Student: An arginine on the target sits against a methionine, a glutamate and a tyrosine of an antibody Fv. The target is human CHCHD7, coiled-coil-helix-coiled-coil-helix domain-containing protein 7.

Target: MPSVTQRLRDPDINPCLSESDASTRCLDENNYDRERCSTYFLRYKNCRRFWNSIVMQRRKNGVKPFMPTAAERDEILRAVGNMPY

Starting Fv: VH: EVQLVESGAEVKKPGSSVKVSCKASGGTFSDYAISWVRQAPGQGPEWMGMIIPLFGTAKYAQKFQGRVTITADDFAGTVYMELSSLRSEDTAMYYCAREDWEKYYYMDVWGKGTTVTVSS VL: QSVLTQPPSVSAAPGQKVTISCSGSSSNIGNNYVSWYQQLPGTAPKLLIYDNNKRPSGIPDRFSGSKSGTSATLGITGLQTGDEANYYCGTWDRSLSAGVVFGGGTKLTVL

Predicted complex (target, then binder):
């Protein structure tokens, strides 16, 4: 069974890896001063919110996999137009 | 209302380790940071460190660097604190406490605490 | 020694008021938000004040907070016997060993 850390690093489970890495990098670079990193945290939170909503739509419609693949996510983001997060 | 519950009290020998868990009732830690704070008898609180479970990254107080490890299982809604190389002065009440990681540095919900006693 | 300095005790009669001070430095109180916690005997700490002067829901307005320079103050008016507790200030310290720091606590006795 993959650990919690391995699951969070799997792009097919966590579509927000780059946002997570940006948030962690900001914390490390700013001596854990969360106030300086709030924009990165918001982007990560919005990223998770967006993809969770897509997963819920796909579960409702029976579309598998429920979390879109990387290629499918690229198509969904193109269809939205503006970056939703 | 969210409550935090630490694992049960422990009695340990010097030189050993203790691992305490913290679980949120009715939820997960998705929007929160979790701190571990201890309080020796008759003394004020002492911050040991924190984790942001969504990022899996932890920050430790300098006093505990090298002896404390804080980890999270985000799906189980559980955070763990492990303190190694125990000594008698580690006898204290240990709390987990949460804060909204989008806001500033205050702990809005505290667990009931759990006692760790280090004795021969 | 605590990074943040508080008087070890204060006392006053029911209905009166007290203030509790918390002294720090520019690396903590001077440039960061201050919180205050109440710890009733035998219980966990409970948040009273955040962001220097704000009260969470359920905390009555007879509890107040303020900050000036590198010092913070908790004010309690209309003292009740149920206010008898230890009170702690807390904040972030931005020094190289950054982290949360607390005061050593102030025991309030209501006589």
């Amino acid at each position: 069974m993959p650990s919690v850390t391995q699951r969070l690093r799997d792009p097919d489970i966590n579509p927000c890896l780059s946002e997570s890495d940006a948030s962690t990098r900001c914390l490390d670079e700013n001596n854990y001063d969360r106030e300086r990193c709030s924009t990165y945290f918001l982007r990560y939170k919005n990223c998770r919110r967006f993809w969770n909503s897509i997963v819920m739509q796909r579960r409702k419609n029976g579309v598998k996999p429920f979390m879109p693949t990387a290629a499918e996510r690229d198509e969904i983001l193109r269809a939205v137009g503006n970056m939703p997060y | 209302e969210v409550q935090l519950v630490e694992s049960g009290a422990e009695v340990k020998k010097p030189g050993s380790s203790v691992k305490v868990s913290c679980k949120a009732s009715g939820g997960t830690f998705s929007d929160y940071a979790i701190s571990w704070v201890r309080q020796a008898p008759g003394q004020g609180p002492e911050w040991m460190g924190m984790i942001i479970p969504l990022f899996g990254t932890a920050k430790y107080a300098q006093k505990f660097q090298g002896r404390v490890t804080i980890t999270a299982d985000d799906f189980a809604g559980t955070v763990y604190m492990e303190l190694s190389s125990l000594r008698s002065e580690d006898t204290a009440m240990y709390y987990c406490a949460r804060e909204d990681w989008e806001k500033y540095y205050y702990m809005d919900v505290w667990g009931k605490g759990t006692t760790v006693t280090v004795s021969s | 020694q605590s990074v943040l300095t508080q008087p070890p005790s204060v006392s006053a009669a029911p209905g009166q008021k007290v203030t509790i001070s918390c002294s720090g430095s520019s690396s903590n109180i001077g440039n960061n938000y201050v919180s205050w916690y109440q710890q009733l005997p035998g219980t966990a700490p409970k948040l009273l004040i955040y962001d220097n002067n704000k009260r969470p829901s359920g905390i009555p307005d007879r509890f107040s907070g303020s900050k000036s320079g590198t010092s913070a103050t908790l004010g309690i008016t209309g003292l009740q016997t149920g206010d008898e507790a230890n009170y702690y200030c807390g904040t972030w310290d931005r020094s190289l060993s950054a982290g949360v720091v607390f005061g050593g606590g102030t025991k309030l006795t209501v006589l």

Tutor: That is target R34, numbering each chain sequentially rather than by an antibody scheme. The structures, and whether a swap helps, hurts or preserves binding, are computed rather than measured.

Student: The first variant has heavy-chain F55T and K59V. F55 rests against target S20, S23, F41 and Y44, while K59 hydrogen-bonds to target N31 and touches Y32. What does the pair do to binding?

Tutor: It greatly weakens predicted binding, so the starting design stays. No reliable pose emerges. The smaller side chains probably leave gaps, but neither can be blamed alone.

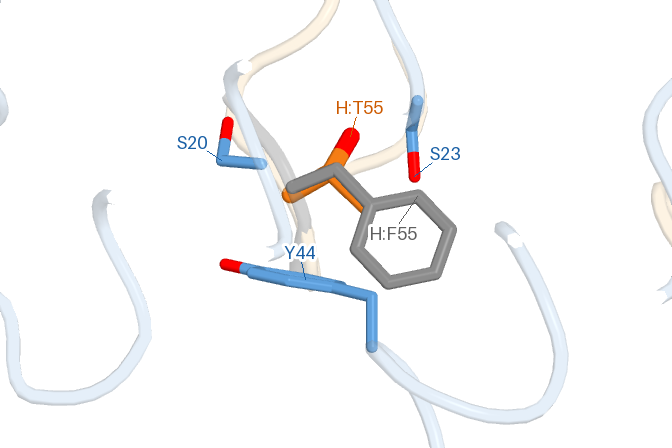
Heavy-chain F55T, with the old binder overlaid on the new pose, the old side chain gray, the new orange, and target S20, S23 and Y44 blue. These views use one predicted model apiece and draw its polar contacts as dashes; the discussion ignores those that don't recur across predictions.

Student: Heavy-chain E102 forms a salt bridge with target K45, and light-chain N32 has no stable contact. Can heavy-chain E102D with light-chain N32H be regarded as beneficial?

Tutor: Yes, the predicted gain is large, and both carry forward. D102 keeps the bridge and meets target F41, while H32 hydrogen-bonds to target E35. Heavy-chain W101 also reaches target K45. The shorter acid may seat its loop more snugly, though either swap could be responsible.

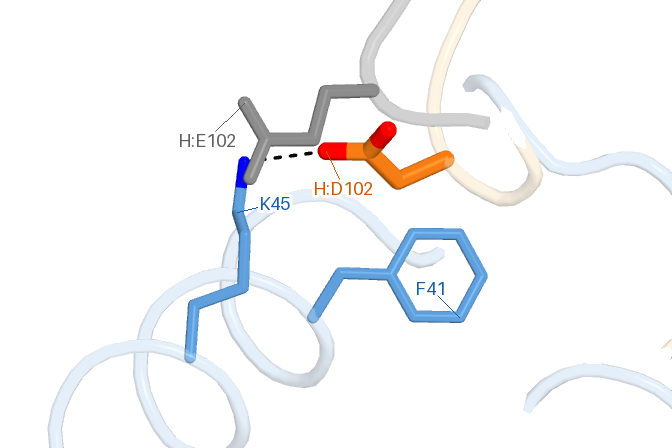
Heavy-chain E102D beside target F41 and K45.

Student: Heavy-chain S30Y and light-chain S97Y replace serines with no lasting target contact. Tighter, looser or the same?

Tutor: About the same in the prediction, so neither is kept. Y30 lies against target V4 and L8, and Y97 finds no partner. Heavy-chain F55 and W101 lose some packing, which may offset the gain.

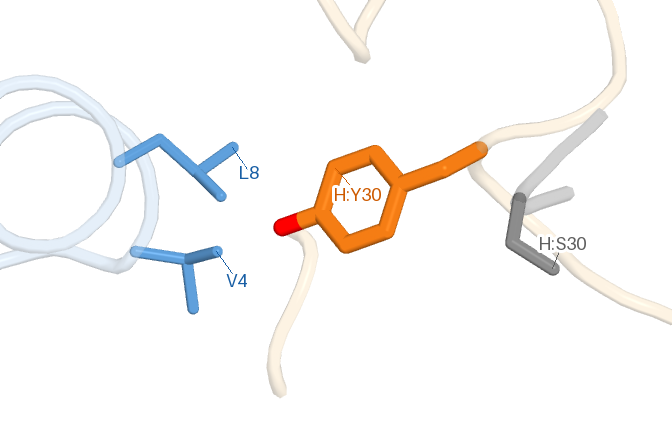
Heavy-chain S30Y beside target V4 and L8.

Student: Light-chain H32N removes the histidine bonded to target E35. Is that reversal neutral?

Tutor: No, it is predicted to help, giving the best design so far. N32 makes no steady contact, but light-chain R94 gains a salt bridge to target E35, perhaps a better partner for that acid. Only heavy-chain E102D now differs from the start, so it earns the credit for the earlier gain.

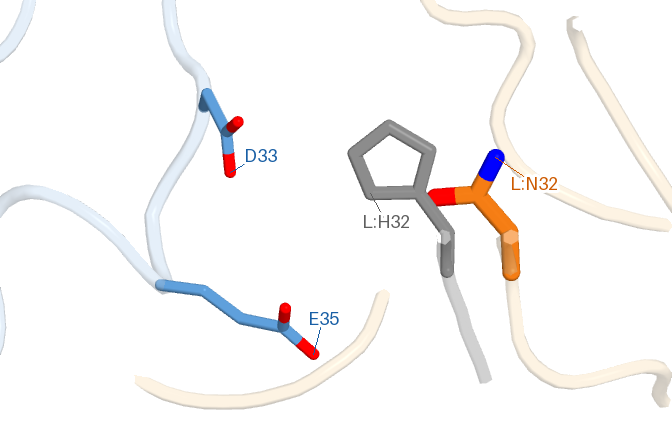
Light-chain H32N near target D33 and E35.

Student: Heavy-chain D102 touches target F41 and pairs with K45. What does D102S do?

Tutor: It sharply weakens modelled binding and is dropped. Serine still touches both, but offers target K45 a hydrogen bond without a charge. Heavy-chain M50 and K59 also lose contacts with target Y32 and N31, respectively, so the damage may involve a wider shift.

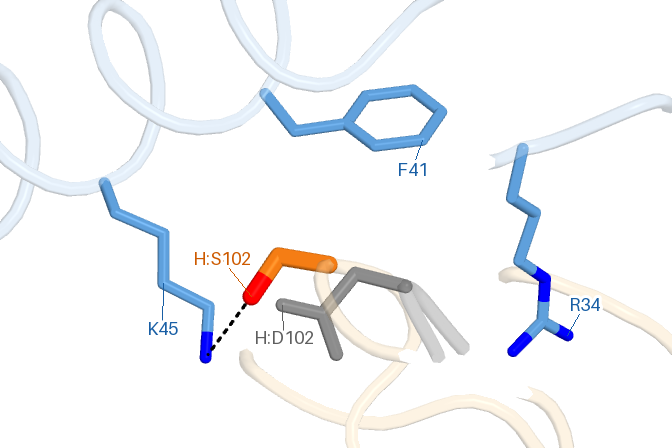
Heavy-chain D102S among target R34, F41 and K45.

Student: Next come heavy-chain L54I and T57K with light-chain S35N. L54 touches target Y44, T57 touches target T24 and hydrogen-bonds to Y32, and S35 has no stable contact. Is the set beneficial?

Tutor: No, it is predicted to be inconsequential and is left behind. I54 still meets target Y44, and N35 stays unengaged. K57 exchanges the hydrogen bond for a salt bridge to target D28, and the changes may cancel out.

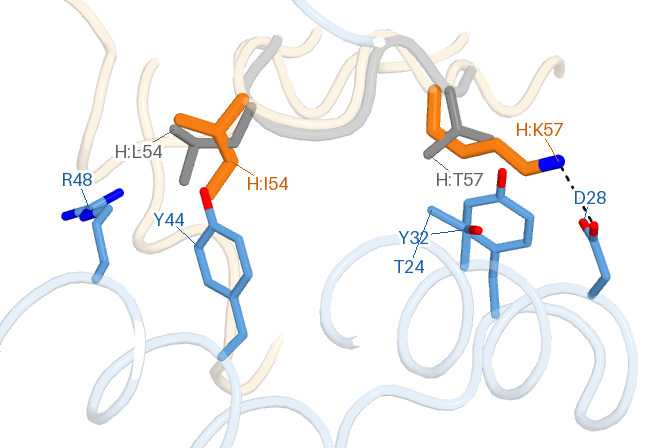
Heavy-chain T57K and L54I with target T24, D28, Y32, Y44 and R48.

Student: Light-chain L96 makes a backbone hydrogen bond to target N31. What is the verdict on L96S?

Tutor: Computed binding is about the same, so leucine stays. The bond survives, presumably because it doesn't need the side chain.

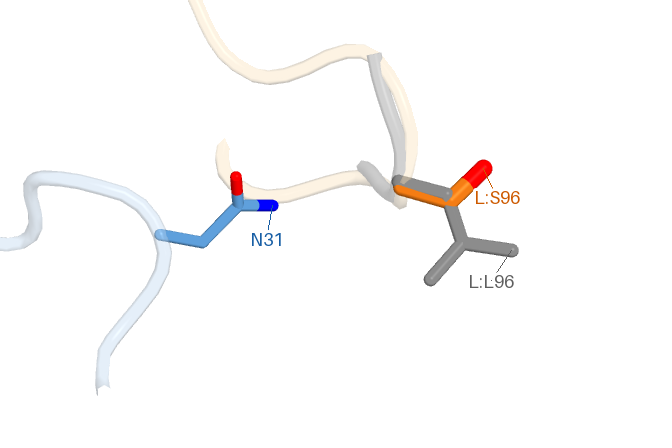
Light-chain L96S beside target N31.

Student: Consider heavy-chain G56D, D102S and Y106F. G56 grazes target L8, D102 holds target F41 and K45, and Y106 has no steady partner. Is this variant neutral?

Tutor: No, it is predicted to be strongly detrimental and is discarded. There is no trustworthy pose to interpret. D102S already hurts this design alone, and replacing glycine might also strain CDR-H2.

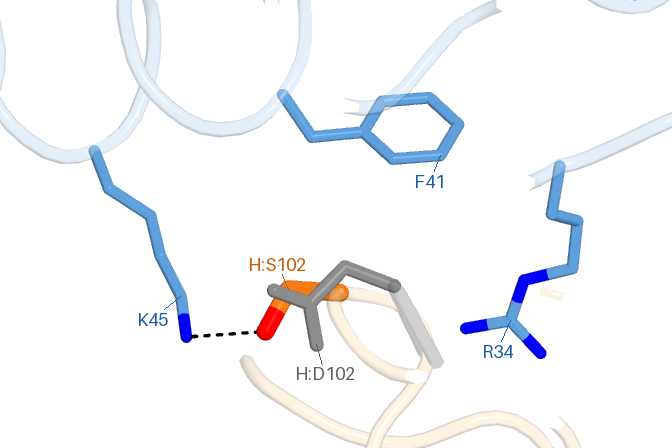
Heavy-chain D102S with target R34, F41 and K45.

Student: What do heavy-chain L54I, E99D and D102S do together? L54 touches target Y44, E99 bridges to target R34, and D102 contacts target F41 and K45.

Tutor: They slightly strengthen predicted binding, and all three enter the best design so far. I54 only brushes target L8 and Y44, D99 keeps the bridge, and S102 touches target F41 and hydrogen-bonds to K45. So a charge at heavy-chain 102 isn't always required. Perhaps the shorter D99 repositions the loop to suit serine, but no variant isolates that.

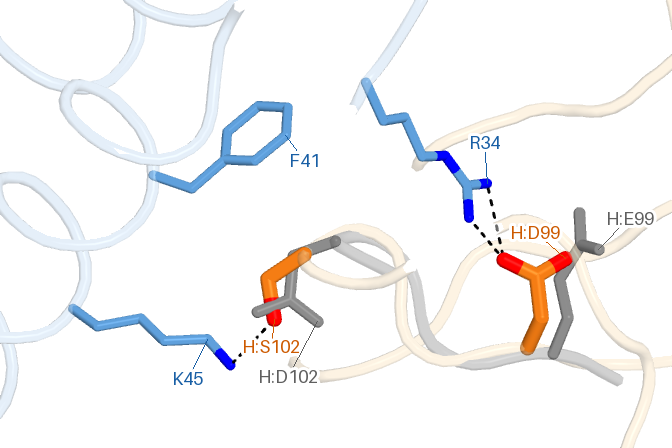
Heavy-chain D102S and E99D with target R34, F41 and K45.

Student: Can heavy-chain S30D and D99E with light-chain S97N be called beneficial? D99 pairs with target R34, and neither serine has a stable contact.

Tutor: No, they are predicted to be detrimental and aren't kept. E99 retains the bridge, and the other two remain unengaged. The contacts don't explain the loss.

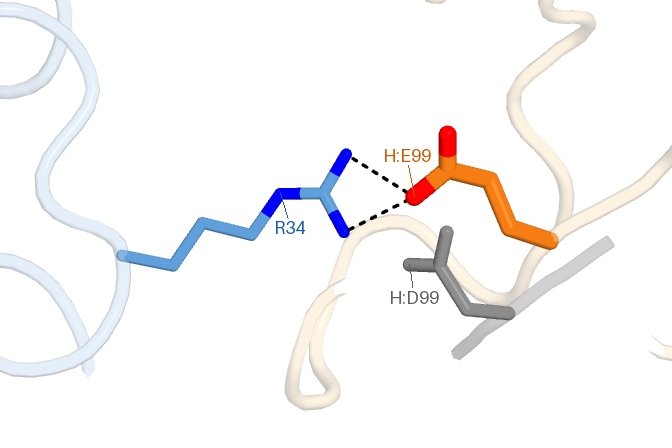
Heavy-chain D99E beside target R34.

Student: Heavy-chain D31 now has no steady contact, while Y104 lies against target E35 and hydrogen-bonds to it. With heavy-chain D31S and Y104W, is binding tighter, looser or the same?

Tutor: Much looser in the prediction, so both are dropped. S31 has no partner, while W104 spreads over target D33, R34, E35, S38 and F41. Its bulk may displace CDR-H2, since heavy-chain F55 loses target S20 and heavy-chain T57 loses its bond to target Y32.

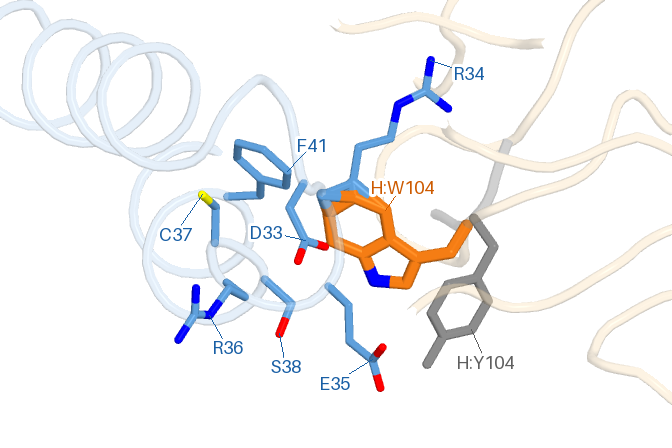
Heavy-chain Y104W among target D33, R34, E35, S38 and F41.

Student: Are heavy-chain S30E, D99E and Y106F neutral together? Of the old residues, only D99 steadily engages the target, at R34.

Tutor: Yes, roughly neutral as computed, so the best design so far stands. E30 gains a salt bridge to target R48, E99 keeps its own, and F106 is unengaged. Heavy-chain Y104 loses its hydrogen bond to target E35, possibly cancelling the gain.

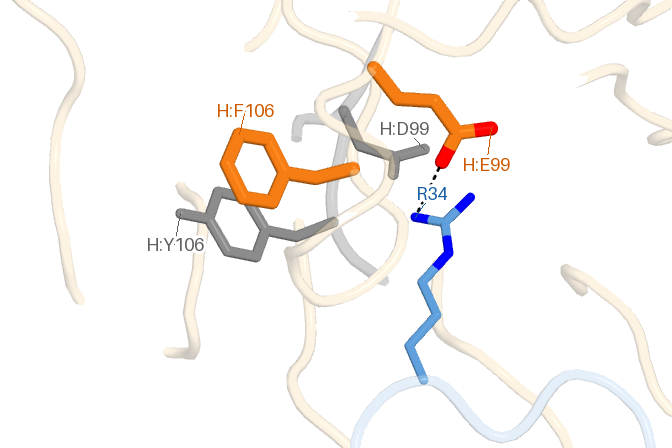
Heavy-chain D99E and Y106F with target R34.

Student: Heavy-chain T57 sits against target T24 and Y32, hydrogen-bonding to the latter. What does T57K do alone?

Tutor: It weakens predicted binding, so threonine stays. Lysine again bridges to target D28 but gives up the hydrogen bond. Heavy-chain F55 loses target F41, and heavy-chain K59 loses its bond to target N31. The long side chain probably disturbs its neighbours, a cost that the earlier background or accompanying swaps may have masked.

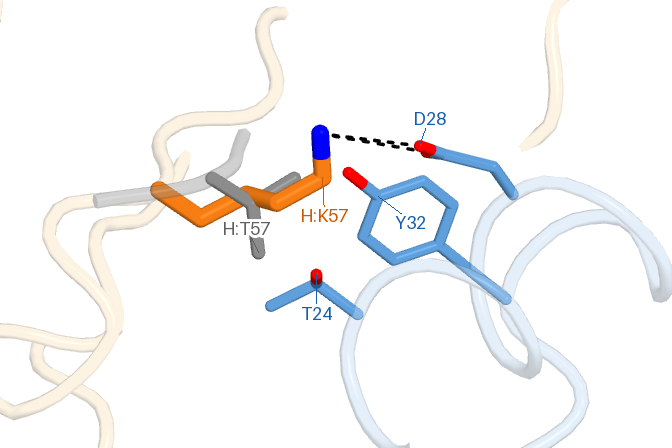
Heavy-chain T57K with target T24, D28 and Y32.

Student: Is heavy-chain D31S beneficial alone, given that D31 has no lasting contact?

Tutor: No, it is predicted to be inconsequential and isn't adopted. Serine makes no steady contact either. That points to heavy-chain Y104W as the cause of the loss when the two are paired.

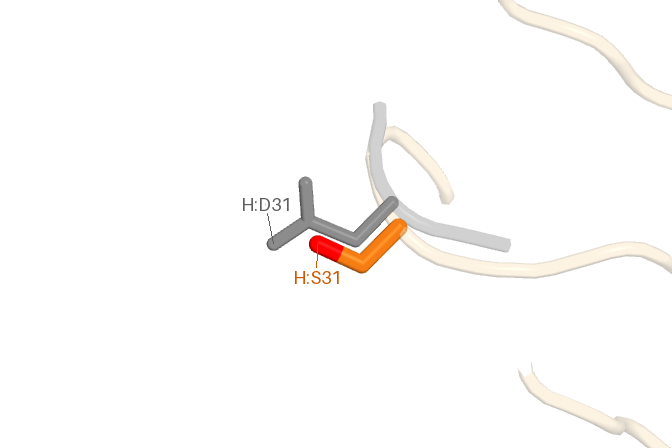
Heavy-chain D31S, with no target residue near enough to draw.

Student: Which design is best overall?

Tutor: The one with heavy-chain L54I, E99D and E102S and the original light chain. It has a confidently modelled interface and is predicted to bind far better than the start.

Final Fv: VH: EVQLVESGAEVKKPGSSVKVSCKASGGTFSDYAISWVRQAPGQGPEWMGMIIPIFGTAKYAQKFQGRVTITADDFAGTVYMELSSLRSEDTAMYYCARDDWSKYYYMDVWGKGTTVTVSS VL: QSVLTQPPSVSAAPGQKVTISCSGSSSNIGNNYVSWYQQLPGTAPKLLIYDNNKRPSGIPDRFSGSKSGTSATLGITGLQTGDEANYYCGTWDRSLSAGVVFGGGTKLTVL

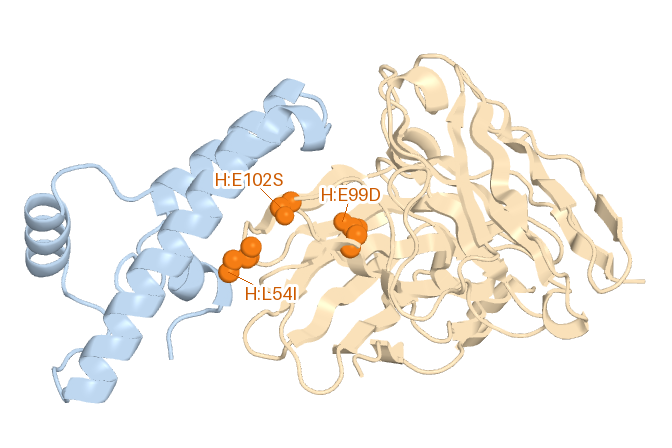
The whole final complex, with the target pale blue, the binder pale orange and side chains that differ from the start as orange spheres.

Student: What does this target want from a binder?

Tutor: The predictions favor aromatic rings at heavy-chain 55 and 101 against target F41 and Y44. Around target Y32, they retain heavy-chain M50, K59 and a small, hydrogen-bonding T57, along with light-chain W92. Target R34 takes an acid at heavy-chain 99 and the ring of heavy-chain Y105. Target D33 and E35 pair with light-chain R94, and heavy-chain Y104 adds a hydrogen bond to the latter.

Near target K45, they favor a short polar side chain at heavy-chain 102: aspartate, or serine when accompanied by heavy-chain I54 and D99, with heavy-chain D100 supplying a salt bridge. They disfavor shrinking heavy-chain F55 and K59 together, tryptophan at heavy-chain 104, a lone lysine swap at heavy-chain 57 and histidine at light-chain 32. A new contact is worth little here if it unseats established ones.